# Minibinder variants against an IrrE N-terminal-like domain-containing protein

The target was an IrrE N-terminal-like domain-containing protein.

Target sequence: MGYYTTAEIVKIVNKLIDRCGTRDPYKVAKELGINVIYRNFDKQRGAYKVILKNRFVFLKNGMHPVVEQIVLWHEIGHDILHRQEAVAVGGFKEFNIFDMRENRMEYEANIFASQASLPDDTILEYIENGYDIQQIARAMCSDINLIALKVDTLIAQGYQLRKQEHQNDFLKYSKKI

Starting binder sequence: SQKHQPLDRKEIEMLKALIRIVKRKVDALEASGEDPGELRFLQGLYSVFTAMLPQAEEELAEREA

Predicted structure:
Amino acid sequence: MGYYTTAEIVKIVNKLIDRCGTRDPYKVAKELGINVIYRNFDKQRGAYKVILKNRFVFLKNGMHPVVEQIVLWHEIGHDILHRQEAVAVGGFKEFNIFDMRENRMEYEANIFASQASLPDDTILEYIENGYDIQQIARAMCSDINLIALKVDTLIAQGYQLRKQEHQNDFLKYSKKI
Amino acid sequence: SQKHQPLDRKEIEMLKALIRIVKRKVDALEASGEDPGELRFLQGLYSVFTAMLPQAEEELAEREA
């Protein structure tokens, strides 16, 4: 079973969004024929399952709207990248979608969600204005780890940026604004 | 647009069984008043499964005609 590169995931997401004409994950899920159902999970935020050849995403009730969209994008990522693996292992459970201690497929789904939920131009504009990862996350009501992954996708696309390894590091090389 | 393989006869029987199981659980939660969040989840699942069944049966009938 092969792994996706970051560049491959970026291309897949961009093609999906172009085809659907939207970054609204509920509309994309509907276009893909994914059944989205809410459940009162205790700790788990979402799940992706294939039941009788039909694809399901179960979402935790009561999440912040931005978090819910990110979780939905993450589960769509499993549908696009990992459907056959989900059938083999009986689905995926997402207790915390930003905890990457588990495995490669969760990392790939997080890259998918990062690219899908965070438009390139929006993030690049924040970086040009001198924002660091924490400031971008606050401004967009998003997760710091997701913004960090987005910067990684931009670097993989060839933008001259660097990873922020310490608080207040500049994200871009010495470019004039 | 979703593409998936149509259900075979055994899978349609499984779907019917799942519908019965989910319906029984819905009825129990409605009677008890316990866990309204689980009730809403099961009602959603029931709605999807019951919508799947007539289309799956029509597709099977077309293949076997």

All structures and binding changes were computed, and none was checked by measurement.

1. H4T and L15A changed a loop histidine that grazed target Lys53 and Asn54, and a helix 1 leucine that rested on target Leu52. The predicted consequence was preserved binding, and the starting design was kept. Thr4 and Ala15 only brushed Lys53 and Leu52, respectively. Binder Leu7 and Glu11 lost Leu52, but binder Phe49 picked it up, which may have compensated.

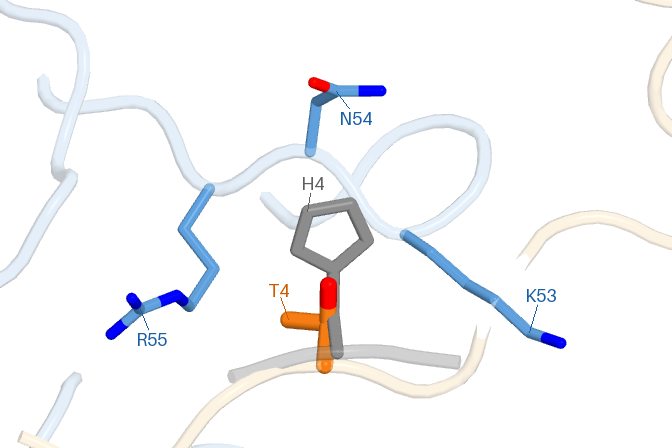
H4T beside target Lys53, Asn54 and Arg55, with the old side chain gray, the new one orange and target residues blue. These views use one predicted model apiece and draw its polar contacts as dashes; the text goes by what most predictions agree on, which may be fewer bonds.

2. Q2D and E11R replaced loop residue Gln2, which lay against target Gly33 and Arg55, and Glu11 of helix 1, which touched target Leu52 and formed a salt bridge with Lys53. The predicted effect on affinity was detrimental. No reliable pose emerged. Arg11 probably turned attraction to Lys53 into repulsion, though Asp2 may have contributed.

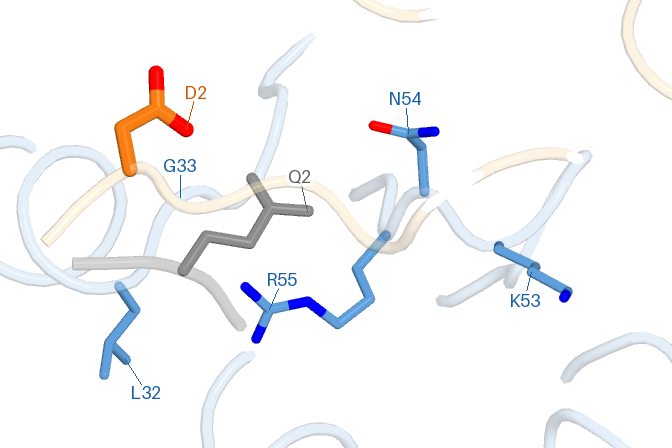
Q2D with target Leu32, Gly33, Lys53, Asn54 and Arg55.

3. L18K, V48L and F49S altered three hydrophobic residues. Leu18 of helix 1 had touched target Leu52; in helix 2, Val48 had met target Asn35 and Phe56, and Phe49 target Ile51 and Phe56. The variant was predicted to be strongly affinity-lowering and could not be placed with confidence. Losing the aromatic ring from a nonpolar patch was one plausible cause.

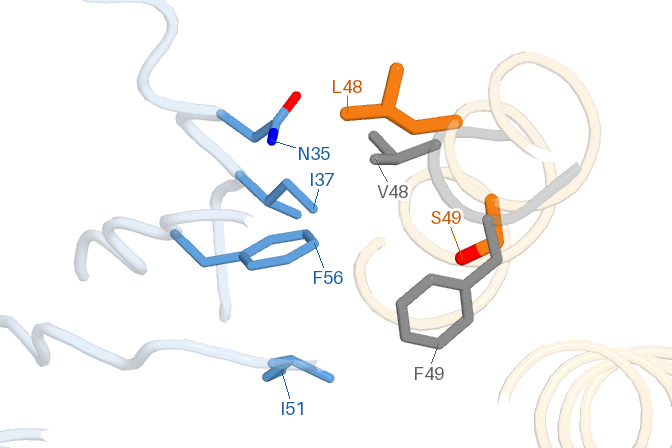
V48L and F49S laid onto the earlier pose, with target Asn35, Ile37, Ile51 and Phe56.

4. L42Q put a polar residue at a helix 2 position with no steady target contact. The predicted consequence was strengthened binding, making this the best design so far. Gln42 also stayed off the target. Binder Arg40 gained contact with target Tyr38 and a hydrogen bond to Asn61, while binder Glu38 lost its salt bridge to target Arg39 and binder Leu45 left target Phe56. The benefit seemed indirect, and this exchange did not clearly explain it.

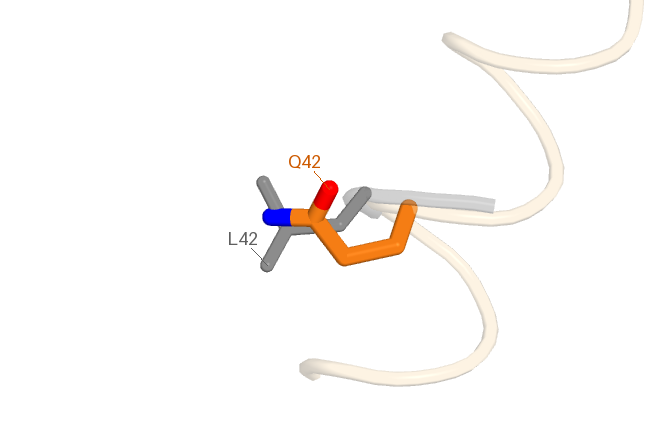
L42Q, with no target residue near enough to draw.

5. Q5E added a negative charge to a loop residue lying against target Lys53. No effect on affinity was expected from the modelling, and the variant was set aside. Glu5 kept the same contact without forming a salt bridge, so merely being near an opposite charge apparently added little.

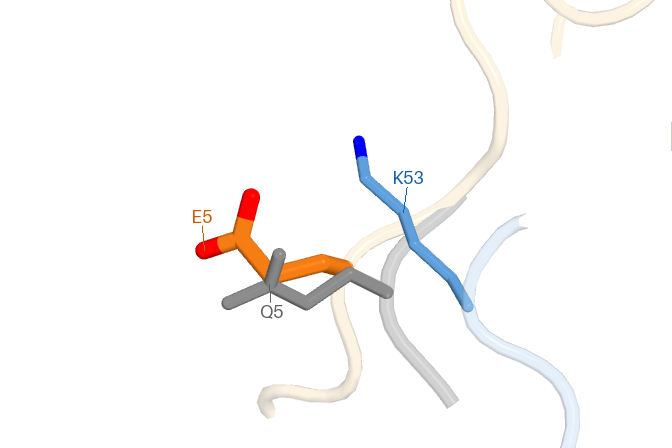
Q5E beside target Lys53.

6. L7G removed a loop side chain that had nestled against target Leu52 and Lys53. The variant was computed to be strongly affinity-lowering and gave no dependable pose. Glycine offers no hydrophobic side chain and loosens the backbone, either of which could have unseated the loop.

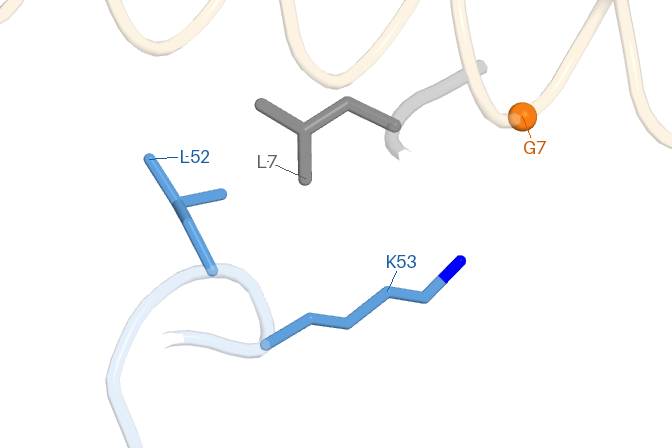
L7G laid onto the earlier pose, with target Leu52 and Lys53.

7. Q5E and L7Q changed two loop residues that touched target Lys53, with Leu7 also reaching target Leu52. The predicted consequence was greatly weakened binding, with the pose left uncertain. Since Q5E alone had been neutral, Gln7 was the likely cause. Glutamine is close to leucine in size, suggesting that this position needed hydrophobicity as well as bulk.

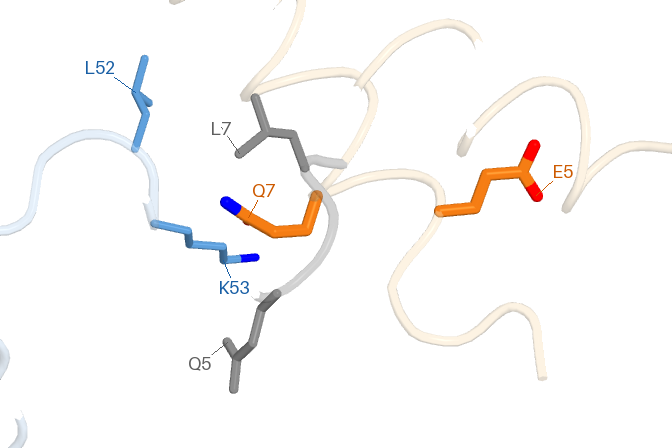
L7Q and Q5E laid onto the earlier pose, with target Leu52 and Lys53.

8. Q5E and I21E changed Gln5, which touched target Lys53, and Ile21 of helix 1, which had no lasting target contact. The predicted effect on affinity was beneficial, and both swaps joined L42Q in the best design so far. Glu5 stayed on Lys53 and Glu21 remained off the interface. Binder Glu38 regained its salt bridge to target Arg39, and binder Leu18 and Leu45 picked up target Leu52 and Phe58, respectively. Given variant 5, I21E probably helped indirectly, alone or together with Glu5.

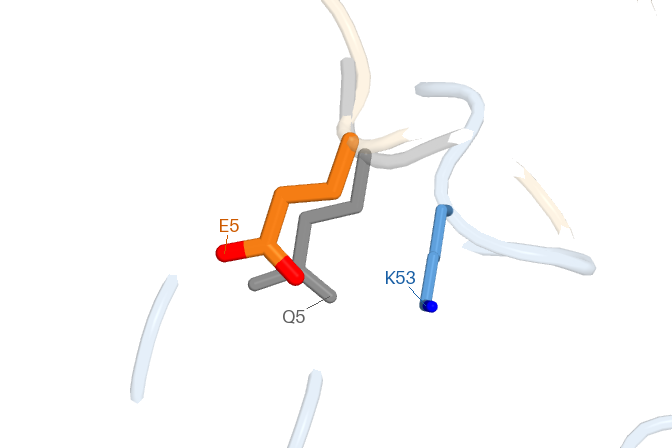
Q5E next to target Lys53.

9. Q2M, L45G and F49D replaced Gln2, by then hydrogen-bonded to target Arg83, and two helix 2 residues. Leu45 had covered target Ile37, Phe56 and Phe58, and Phe49 target Ile51 and Phe56. The variant was predicted to be strongly affinity-lowering and had no trustworthy pose. Glycine probably left a gap over these hydrophobic strand residues, and aspartate would be costly to bury there.

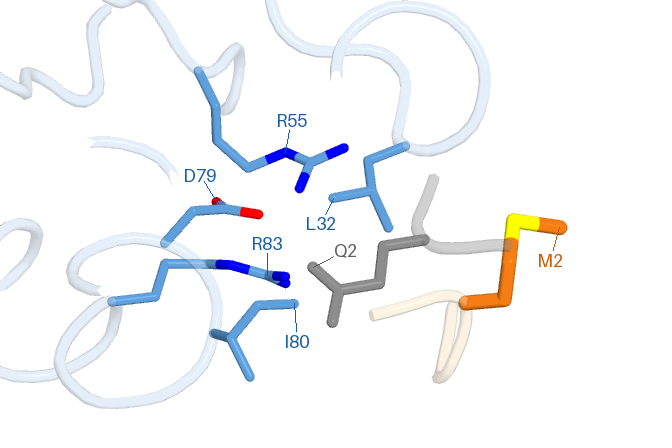
Q2M laid onto the earlier pose, with target Leu32, Arg55, Asp79, Ile80 and Arg83.

10. R40S shortened a helix 2 arginine that no longer held a steady target contact. The predicted consequence was preserved binding, and the swap was not adopted. Ser40 made no stable contact either, suggesting that the Arg40 interactions of variant 4 were dispensable by this point.

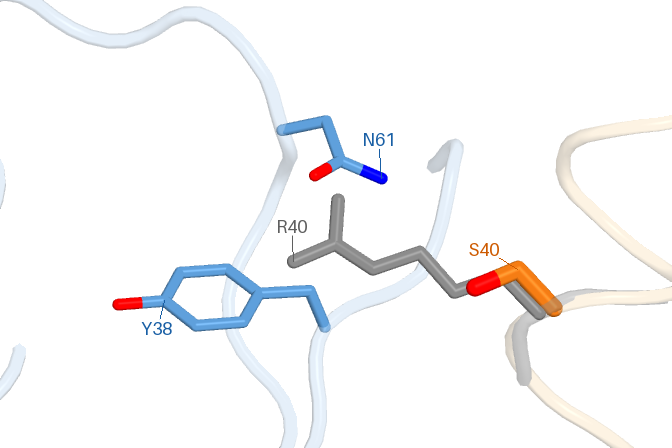
R40S with target Tyr38 and Asn61.

11. E11K and L18P changed two helix 1 residues resting on target Leu52, with Glu11 also salt-bridged to target Lys53. The predicted effect on affinity was severely detrimental. No reliable complex was obtained. Lys11 may have repelled Lys53, and proline may have disrupted the helix; the two effects could not be separated.

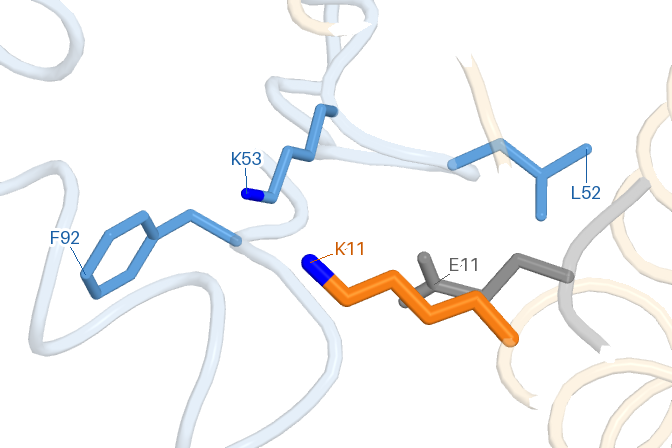
E11K with target Leu52, Lys53 and Phe92.

12. Q2S, E11V and L45K altered the partners of target Arg83, of target Leu52 and Lys53, and of target Ile37, Phe56 and Phe58, respectively. The variant was modelled as affinity-lowering. The binder took a different pose, in which Ser2 had no steady partner, Val11 grazed target Ile51 and Lys45 grazed target Asn35. Losing the salt bridge while bringing a charge to the hydrophobic patch likely disfavored the earlier arrangement.

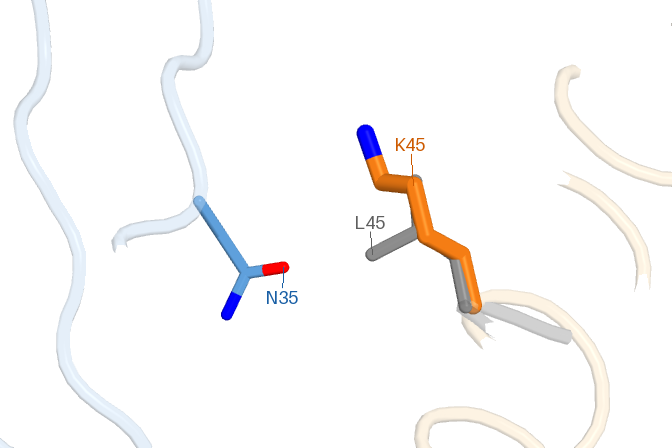
L45K near target Asn35, with the old binder laid onto the new pose.

13. Q2E, E11F and G37Y replaced the same partners of target Arg83 and Lys53, plus a helix 2 glycine that brushed target Asn40. The predicted consequence was greatly weakened binding. In an altered pose, Tyr37 hydrogen-bonded to target Gln44 and lay against Lys93 and Phe95, while binder Glu2 and Phe11 found no steady partners. The new contacts apparently did not repay those lost.

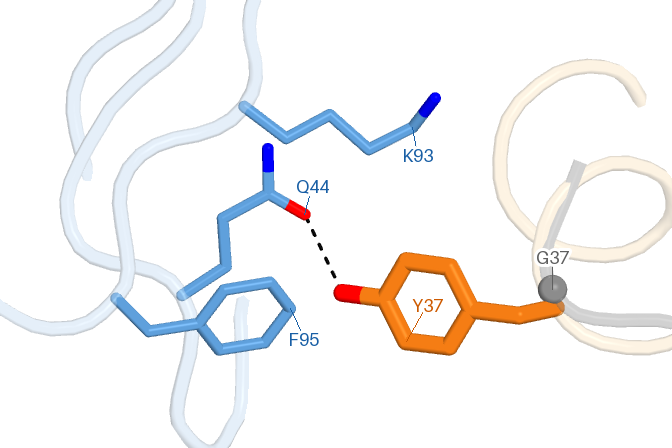
G37Y near target Gln44, Lys93 and Phe95, with the old binder laid onto the new pose.

14. M14E, A17G and M52R changed Met14 of helix 1, which touched target Leu52, nearby Ala17, which had no steady contact, and Met52 of helix 2, which touched target Asn54. The variant was predicted to be strongly affinity-enhancing and became the best design so far. Glu14 still lay on Leu52, Arg52 only grazed Asn54, and binder Leu7 and Glu11 lost contact with Leu52. These contacts did not explain the gain, and no single swap could be credited.

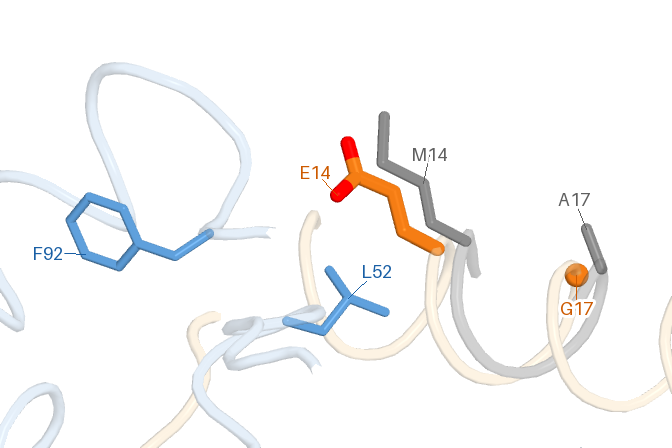
M14E and A17G with target Leu52 and Phe92.

15. E14R reversed the charge of a residue lying on target Leu52. The predicted consequence was preserved binding, so Glu14 stayed. Arg14 made the same contact, suggesting that the side chain's hydrocarbon stem mattered more than the sign of its charge.

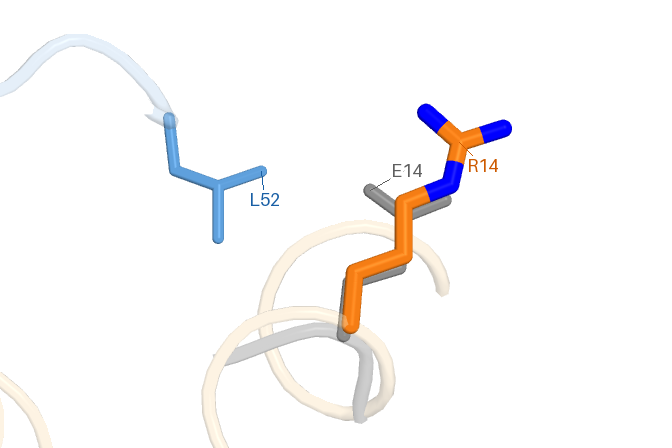
E14R beside target Leu52.

16. K3R, F41L and L45H came together. Loop residue Lys3 had touched target Gly33 and made a backbone hydrogen bond to Arg55. Phe41 had covered target Ile37, Arg39 and Phe58, and Leu45 target Ile37, Phe56 and Phe58. The predicted effect on affinity was severely detrimental. Arg3 made only glancing contacts, neither Leu41 nor His45 held Ile37, and binder Glu38 lost its salt bridge. A smaller residue at 41 and a more polar one at 45 probably covered the patch less well.

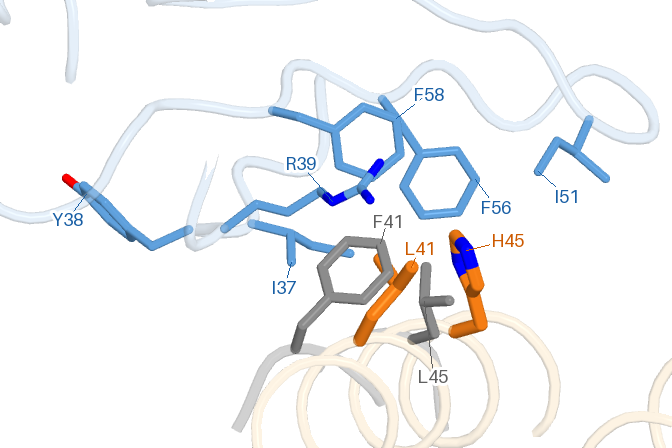
F41L and L45H with target Ile37, Tyr38, Arg39, Ile51, Phe56 and Phe58.

17. E5R, E11Y and L45P replaced both glutamates beside target Lys53 and the leucine on target Ile37, Phe56 and Phe58. The variant was computed to be strongly affinity-lowering. Arg5 made a backbone hydrogen bond to Lys53, and Tyr11 bonded to the backbone of target Leu52. However, the Glu11 salt bridge disappeared, as did the backbone hydrogen bonds of binder Lys3 and Pro6. Pro45 lost Phe58 and may also have distorted helix 2.

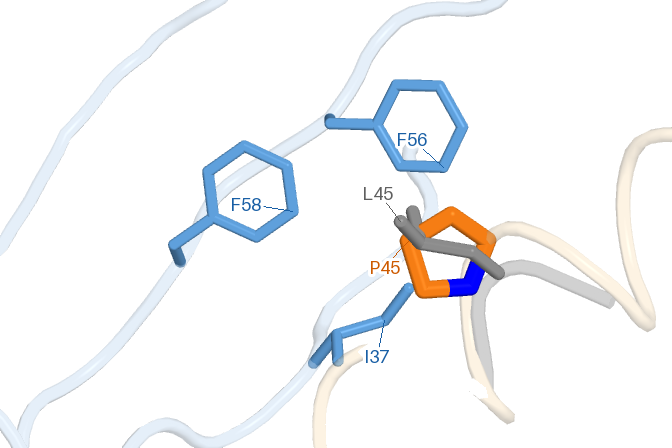
L45P with target Ile37, Phe56 and Phe58.

18. E14K, G44K and R52M changed Glu14, which rested on target Leu52, and Gly44 and Arg52 of helix 2, which brushed target Ile37 and Asn54, respectively. The predicted consequence was weakened binding. All three new residues packed against those same partners, and binder Leu7 and Glu11 regained Leu52, but binder Val48 lost target Asn35. Since position 14 had tolerated arginine, the likelier causes were a bulky lysine beside hydrophobic Ile37 or the loss of Arg52.

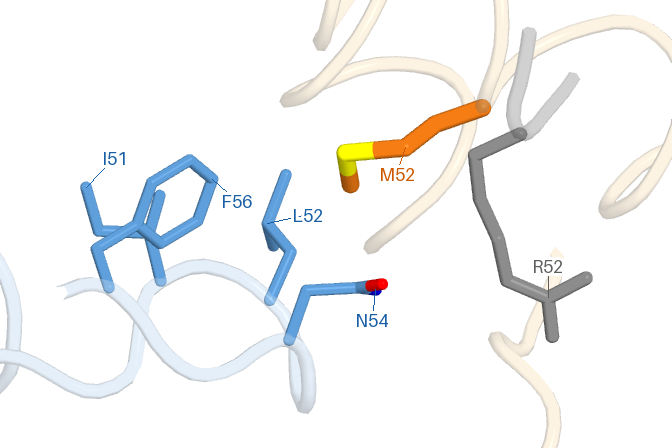
R52M with target Ile51, Leu52, Asn54 and Phe56.

The best design overall was variant 14, carrying Q5E, M14E, A17G, I21E, L42Q and M52R. It had a confidently modelled interface and was predicted to bind far better than the start.

Final sequence: SQKHEPLDRKEIEELKGLIREVKRKVDALEASGEDPGELRFQQGLYSVFTARLPQAEEELAEREA

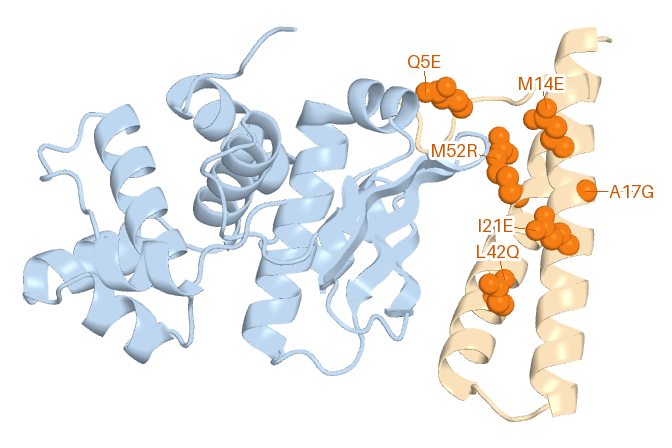
The final complex, with the target pale blue, the binder pale orange and side chains that differ from the start as orange spheres.

The predictions favored a hydrophobic face on binder helix 2, with aromatic Phe41 and Phe49 and aliphatic Leu45 and Val48 covering target Ile37, Ile51, Phe56 and Phe58. At its edge, acidic Glu38 paired with target Arg39. Around the target's Leu52 and Lys53 loop, they favored hydrophobic Leu7 and acidic Glu11, supported by backbone hydrogen bonds from binder Lys3 to target Arg55 and from binder Pro6 to Lys53. Binder position 14 accepted either charge, and positions 15 and 40 tolerated smaller residues.

Every predicted gain included a swap from a hydrophobic to a polar or charged residue at the rim of the interface or outside it. The predictions argued against glycine or a polar residue at position 7. On the less direct evidence of combined swaps, they also argued against replacing Glu11, putting proline within either helix, and making positions 41, 45 or 49 smaller, polar or charged.